Biochemist: A histidine sits in a loop of our target, a DUF2750 domain-containing protein from Flavobacteriales, beside helices rich in glutamate. The binder is a nanobody, numbered sequentially rather than by an antibody scheme.

Target: MSQFIKEICQDQKVYLLTSEQGFAISYSEEFEYEDGSNLEVICFWSNTDLAEKAKRNQWANHTIDSIELNTFLEEWLFGMIEEVSLVGINFDETSKGEEQSPLDTILAIVHELNQSKSSLKLNHFENLEEIQKVTLELKQSFNQ

Starting binder: EVQLVESGGGLVQAGGSLRLSCVASGITFGLNYAAWYRQPPGNERDWVATIVTAVTSYADSVKGRFTVSRDNAKNTLYLQMNSLEPEDTATYYCWDQRTQIWGQGTLVTVSS

Structural biologist: That is the target's His124, which meets both the binder's framework and its CDR3. All the structures and outcomes here are computed predictions, not measurements.

Biochemist: With F29Y in the binder's CDR1, is the complex more or less stable?

Structural biologist: Less stable, the prediction says. Phe29 has no steady contact with the target, and the mutant has no reliable pose, so contacts don't explain the loss.

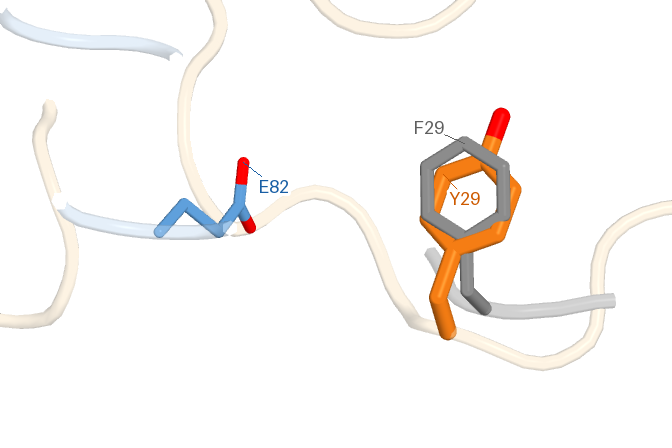
F29Y near Glu82, with the old side chain gray, the new one orange and target residues blue. Dashes in these pictures mark polar contacts in a single prediction; some don't hold up in repeat predictions, and the text doesn't count them.

Biochemist: Is N32Y, in the same loop, bad news for binding?

Structural biologist: Neither good nor bad, as modelled. Asn32 hydrogen-bonds to the target's Glu82 and rests against it. Tyrosine still rests there, but bonds to the backbone of Phe78 and Glu82, apparently an even trade. Asparagine stays.

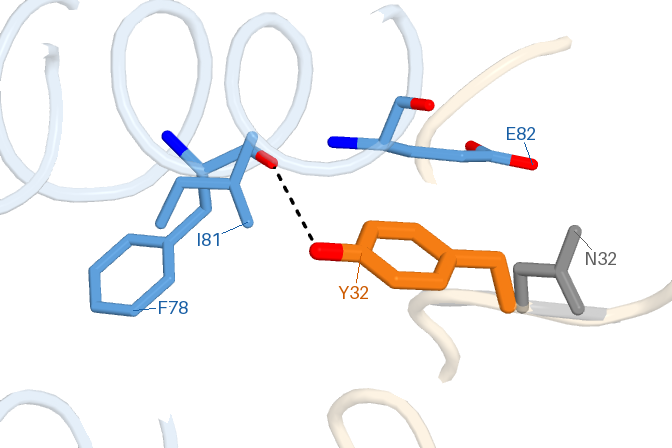
N32Y with target Phe78, Ile81 and Glu82.

Biochemist: Is V55F, in CDR2, worth keeping?

Structural biologist: No, predicted binding declines. Val55 nestles against the target's Val134, Glu137 and Leu138, while the mutant cannot be placed with confidence. Phenylalanine is hydrophobic too, but its ring may be too large for this spot.

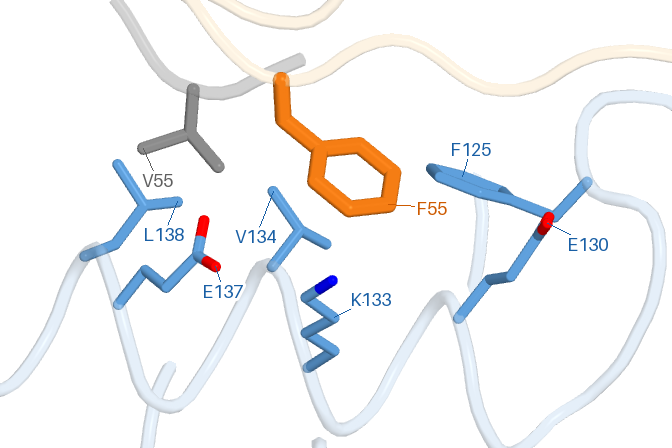
V55F with target Val134, Glu137 and Leu138.

Biochemist: Does the V55Y mutant bind less well than the best design so far?

Structural biologist: Yes, it is expected to bind less well, and its pose is uncertain. Tyrosine adds a hydroxyl to the same ring, so bulk is again the likely problem.

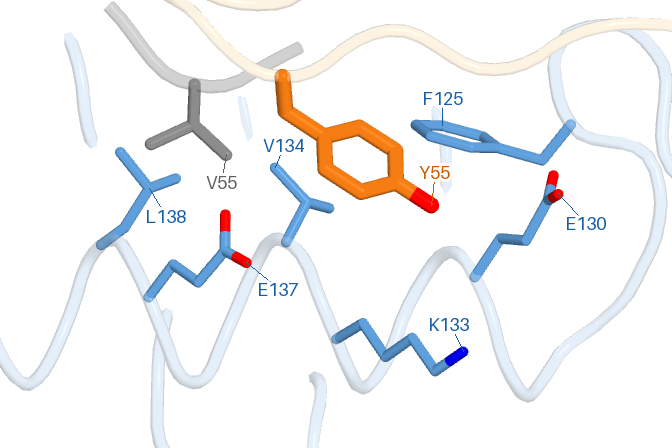
V55Y with target Val134, Glu137 and Leu138.

Biochemist: How would you classify V55K: enhancing, neutral or detrimental?

Structural biologist: Strongly detrimental to predicted affinity. Lysine could in principle pair with the target's Glu137, but no convincing pose emerges. All three replacements are bigger than valine, and this one also brings a charge to a largely hydrophobic patch. Val55 stays.

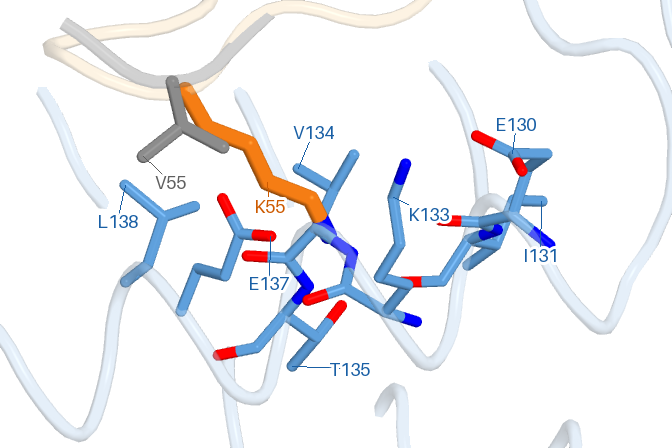
V55K laid onto the earlier design's pose, with target Val134, Glu137 and Leu138.

Biochemist: Does S57G, also in CDR2, make the complex more or less stable?

Structural biologist: Much less stable, by the computation. Ser57 touches the target's Phe125 and hydrogen-bonds to Glu130, whereas the mutant's placement is unresolved. Glycine removes the hydroxyl and may also loosen the backbone.

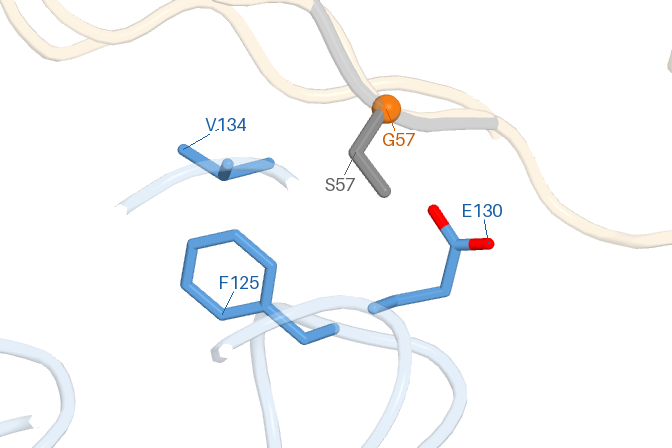
S57G laid onto the earlier design's pose, with target Phe125, Glu130 and Val134.

Biochemist: Is Y33F, in CDR1, bad news?

Structural biologist: Yes, very bad news for predicted binding. Tyr33 lies against the target's Glu74 and Phe78 and hydrogen-bonds to the Glu74 backbone. Phenylalanine lacks only the hydroxyl, yet gives no dependable pose, which suggests that this bond anchors the ring.

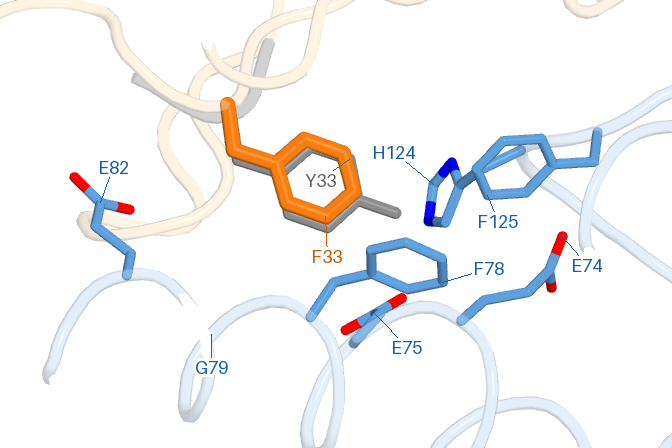
Y33F with target Glu74, Glu75 and Phe78.

Biochemist: Would W95S, in CDR3, be worth adopting?

Structural biologist: No, modelled binding falls sharply. Trp95 spans the target's Glu75 and His124, linking a helix to the loop. The mutant finds no clear pose, and serine is presumably too small to cover both.

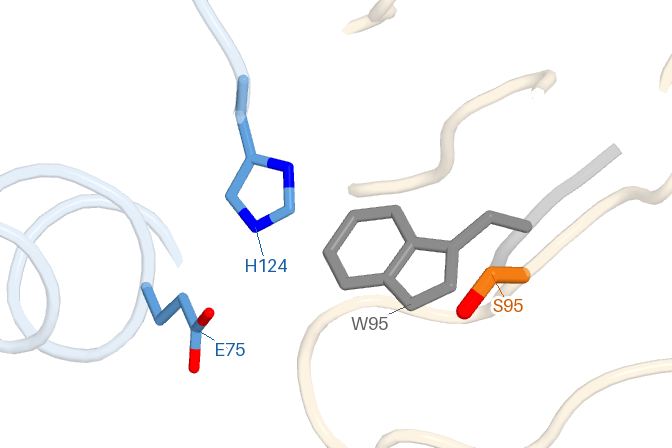
W95S with target Glu75 and His124.

Biochemist: Does W95K bind less well than the best design so far?

Structural biologist: Yes, far less well in the prediction, again without a trustworthy pose. Lysine has length and a charge opposite to the target's Glu75, but like serine it lacks a broad, flat surface. That seems to be what Trp95 supplies, and it stays.

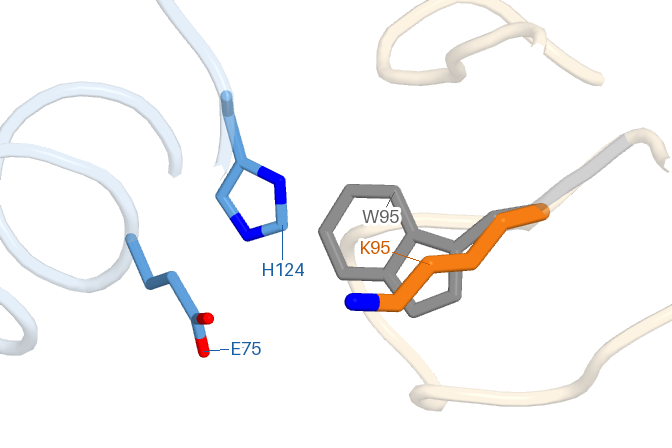
W95K laid onto the earlier design's pose, with target Glu75 and His124.

Biochemist: Is Q97N, also in CDR3, enhancing, neutral or detrimental?

Structural biologist: Strongly enhancing, as computed. Gln97 hydrogen-bonds to the backbone of the target's Glu75. Asparagine keeps that bond and also packs against the residue. With one methylene fewer, the amide may sit more snugly and lose less freedom on binding. This mutant becomes the best design so far.

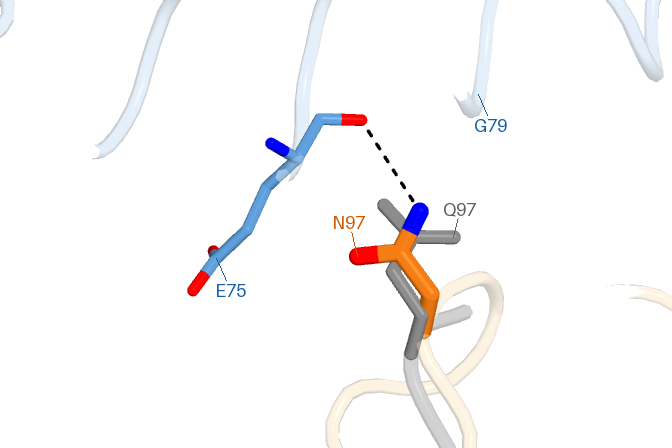
Q97N with target Glu75 and Gly79.

Biochemist: If T50S is added in CDR2, is the complex more or less stable?

Structural biologist: It is predicted to be less stable. Both side chains hydrogen-bond to the backbone of the target's His124, but only threonine leans on Phe125. The missing methyl group probably accounts for the difference, and Thr50 stays.

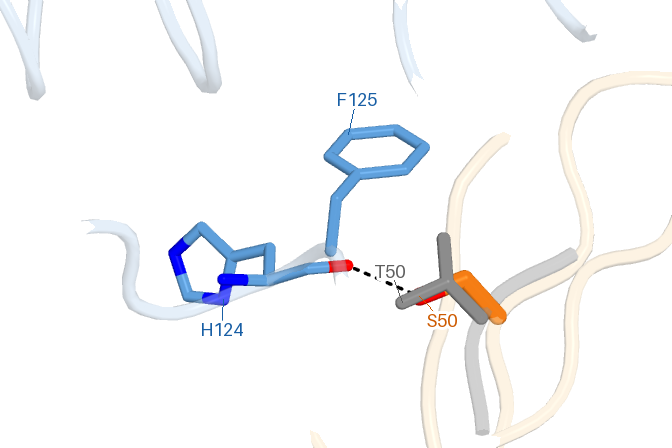
T50S with target His124 and Phe125.

Biochemist: Is V52G, further along CDR2, bad news?

Structural biologist: Yes, the expected loss of binding is large. Val52 contacts the target's Phe78 and Leu138, and the mutant has no settled pose. Glycine likely leaves a hole between those hydrophobic side chains.

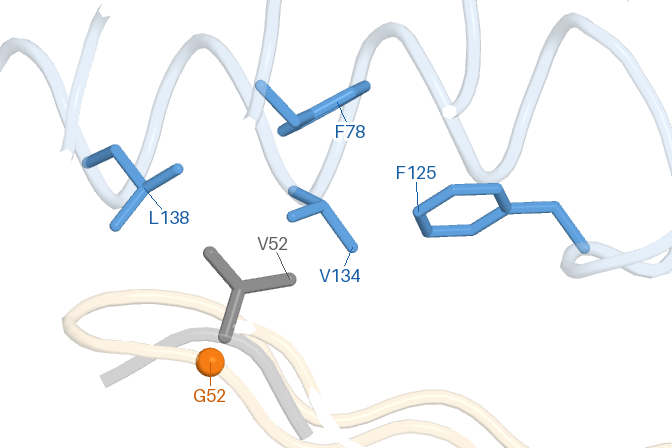
V52G laid onto the earlier design's pose, with target Phe78, Phe125, Val134 and Leu138.

Biochemist: Is T53E, next door, worth keeping?

Structural biologist: Yes, predicted binding improves. Threonine and glutamate both touch the target's Leu138, and no salt bridge appears, so the contacts leave the gain unexplained. Glu53 joins Asn97 in the best design so far.

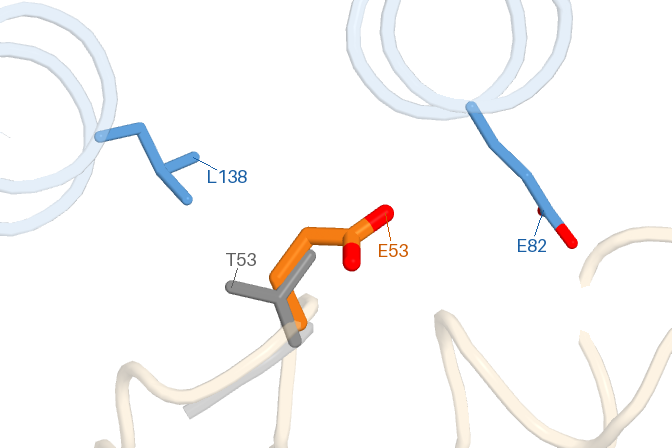
T53E with target Glu82 and Leu138.

Biochemist: Does the V52I mutant bind less well than that design?

Structural biologist: No, it is modelled as binding better. Isoleucine meets the same target residues, Phe78 and Leu138, and its extra carbon plausibly fills the space more fully, which fits the glycine result. The binder's Tyr33 stops packing against Glu74 but keeps its hydrogen bond. Ile52 is carried forward.

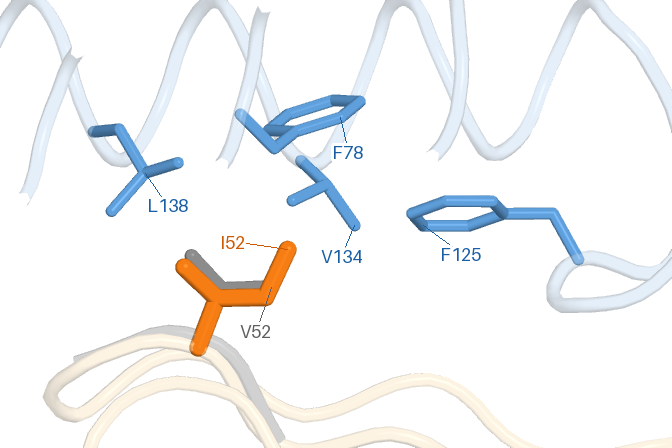
V52I with target Phe78, Phe125, Val134 and Leu138.

Biochemist: And how would you classify Y33S, in CDR1?

Structural biologist: Strongly detrimental, according to the prediction. Tyr33 here bonds to the target's Glu74 backbone and rests on Phe78, while the mutant cannot be positioned reliably. Serine has a hydroxyl without the reach, and phenylalanine a ring without the hydroxyl, so the site appears to need both. Tyrosine stays.

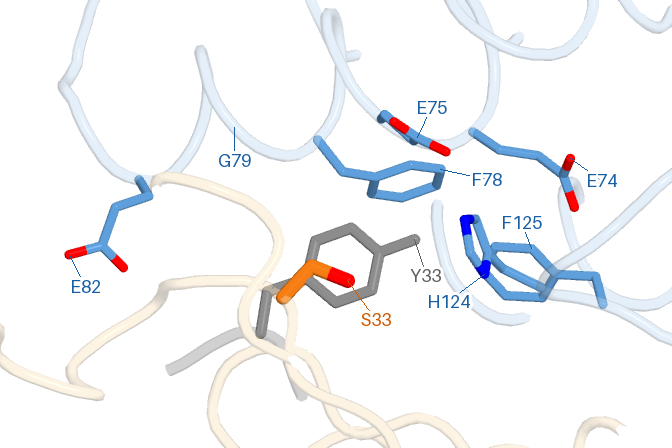
Y33S with target Glu74, Glu75 and Phe78.

Biochemist: Which design is best overall?

Structural biologist: The one combining V52I, T53E and Q97N. It is predicted to bind far better than the start, with a confidently modelled interface.

Final binder: EVQLVESGGGLVQAGGSLRLSCVASGITFGLNYAAWYRQPPGNERDWVATIIEAVTSYADSVKGRFTVSRDNAKNTLYLQMNSLEPEDTATYYCWDNRTQIWGQGTLVTVSS

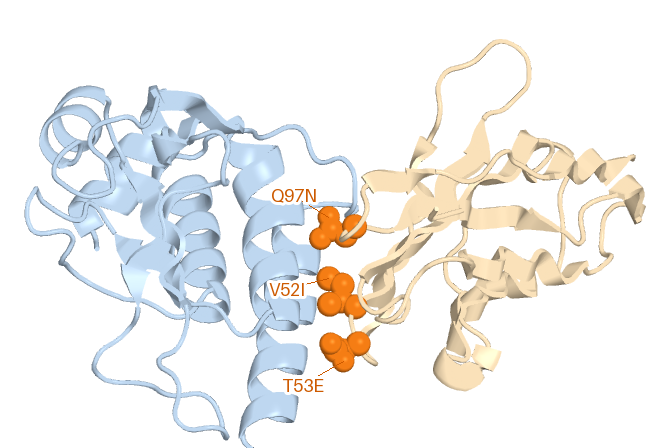
The whole final complex, with the target pale blue, the binder pale orange and the side chains that differ from the start as orange spheres.

Biochemist: So what does this target want from a binder?

Structural biologist: The predictions favor closely sized aliphatic side chains on its hydrophobic patch: the binder's Ile52 against Phe78 and Leu138, and Val55 against Val134 and Leu138. Around the target's His124 and Phe125, they favor the broad ring of Trp95 and both the hydroxyl and methyl of Thr50. The binder's framework residues Tyr37 and Trp47 also hold that loop, though neither is varied here.

Polar groups need the right reach: the binder's Tyr33 to the Glu74 backbone, Asn97 to the Glu75 backbone and Ser57 to Glu130. Its Arg98 forms salt bridges with Glu82 and Glu83, and Lys63 with Glu130, although their contributions are untested. Position 32 accepts asparagine or tyrosine, and 53 prefers glutamate to threonine.

On the binder, the predictions argue against tyrosine at 29, bulk at 55, and trimming 33, 50, 52, 57 or 95. They also argue against lysine at 55 or 95, even with a target glutamate close by.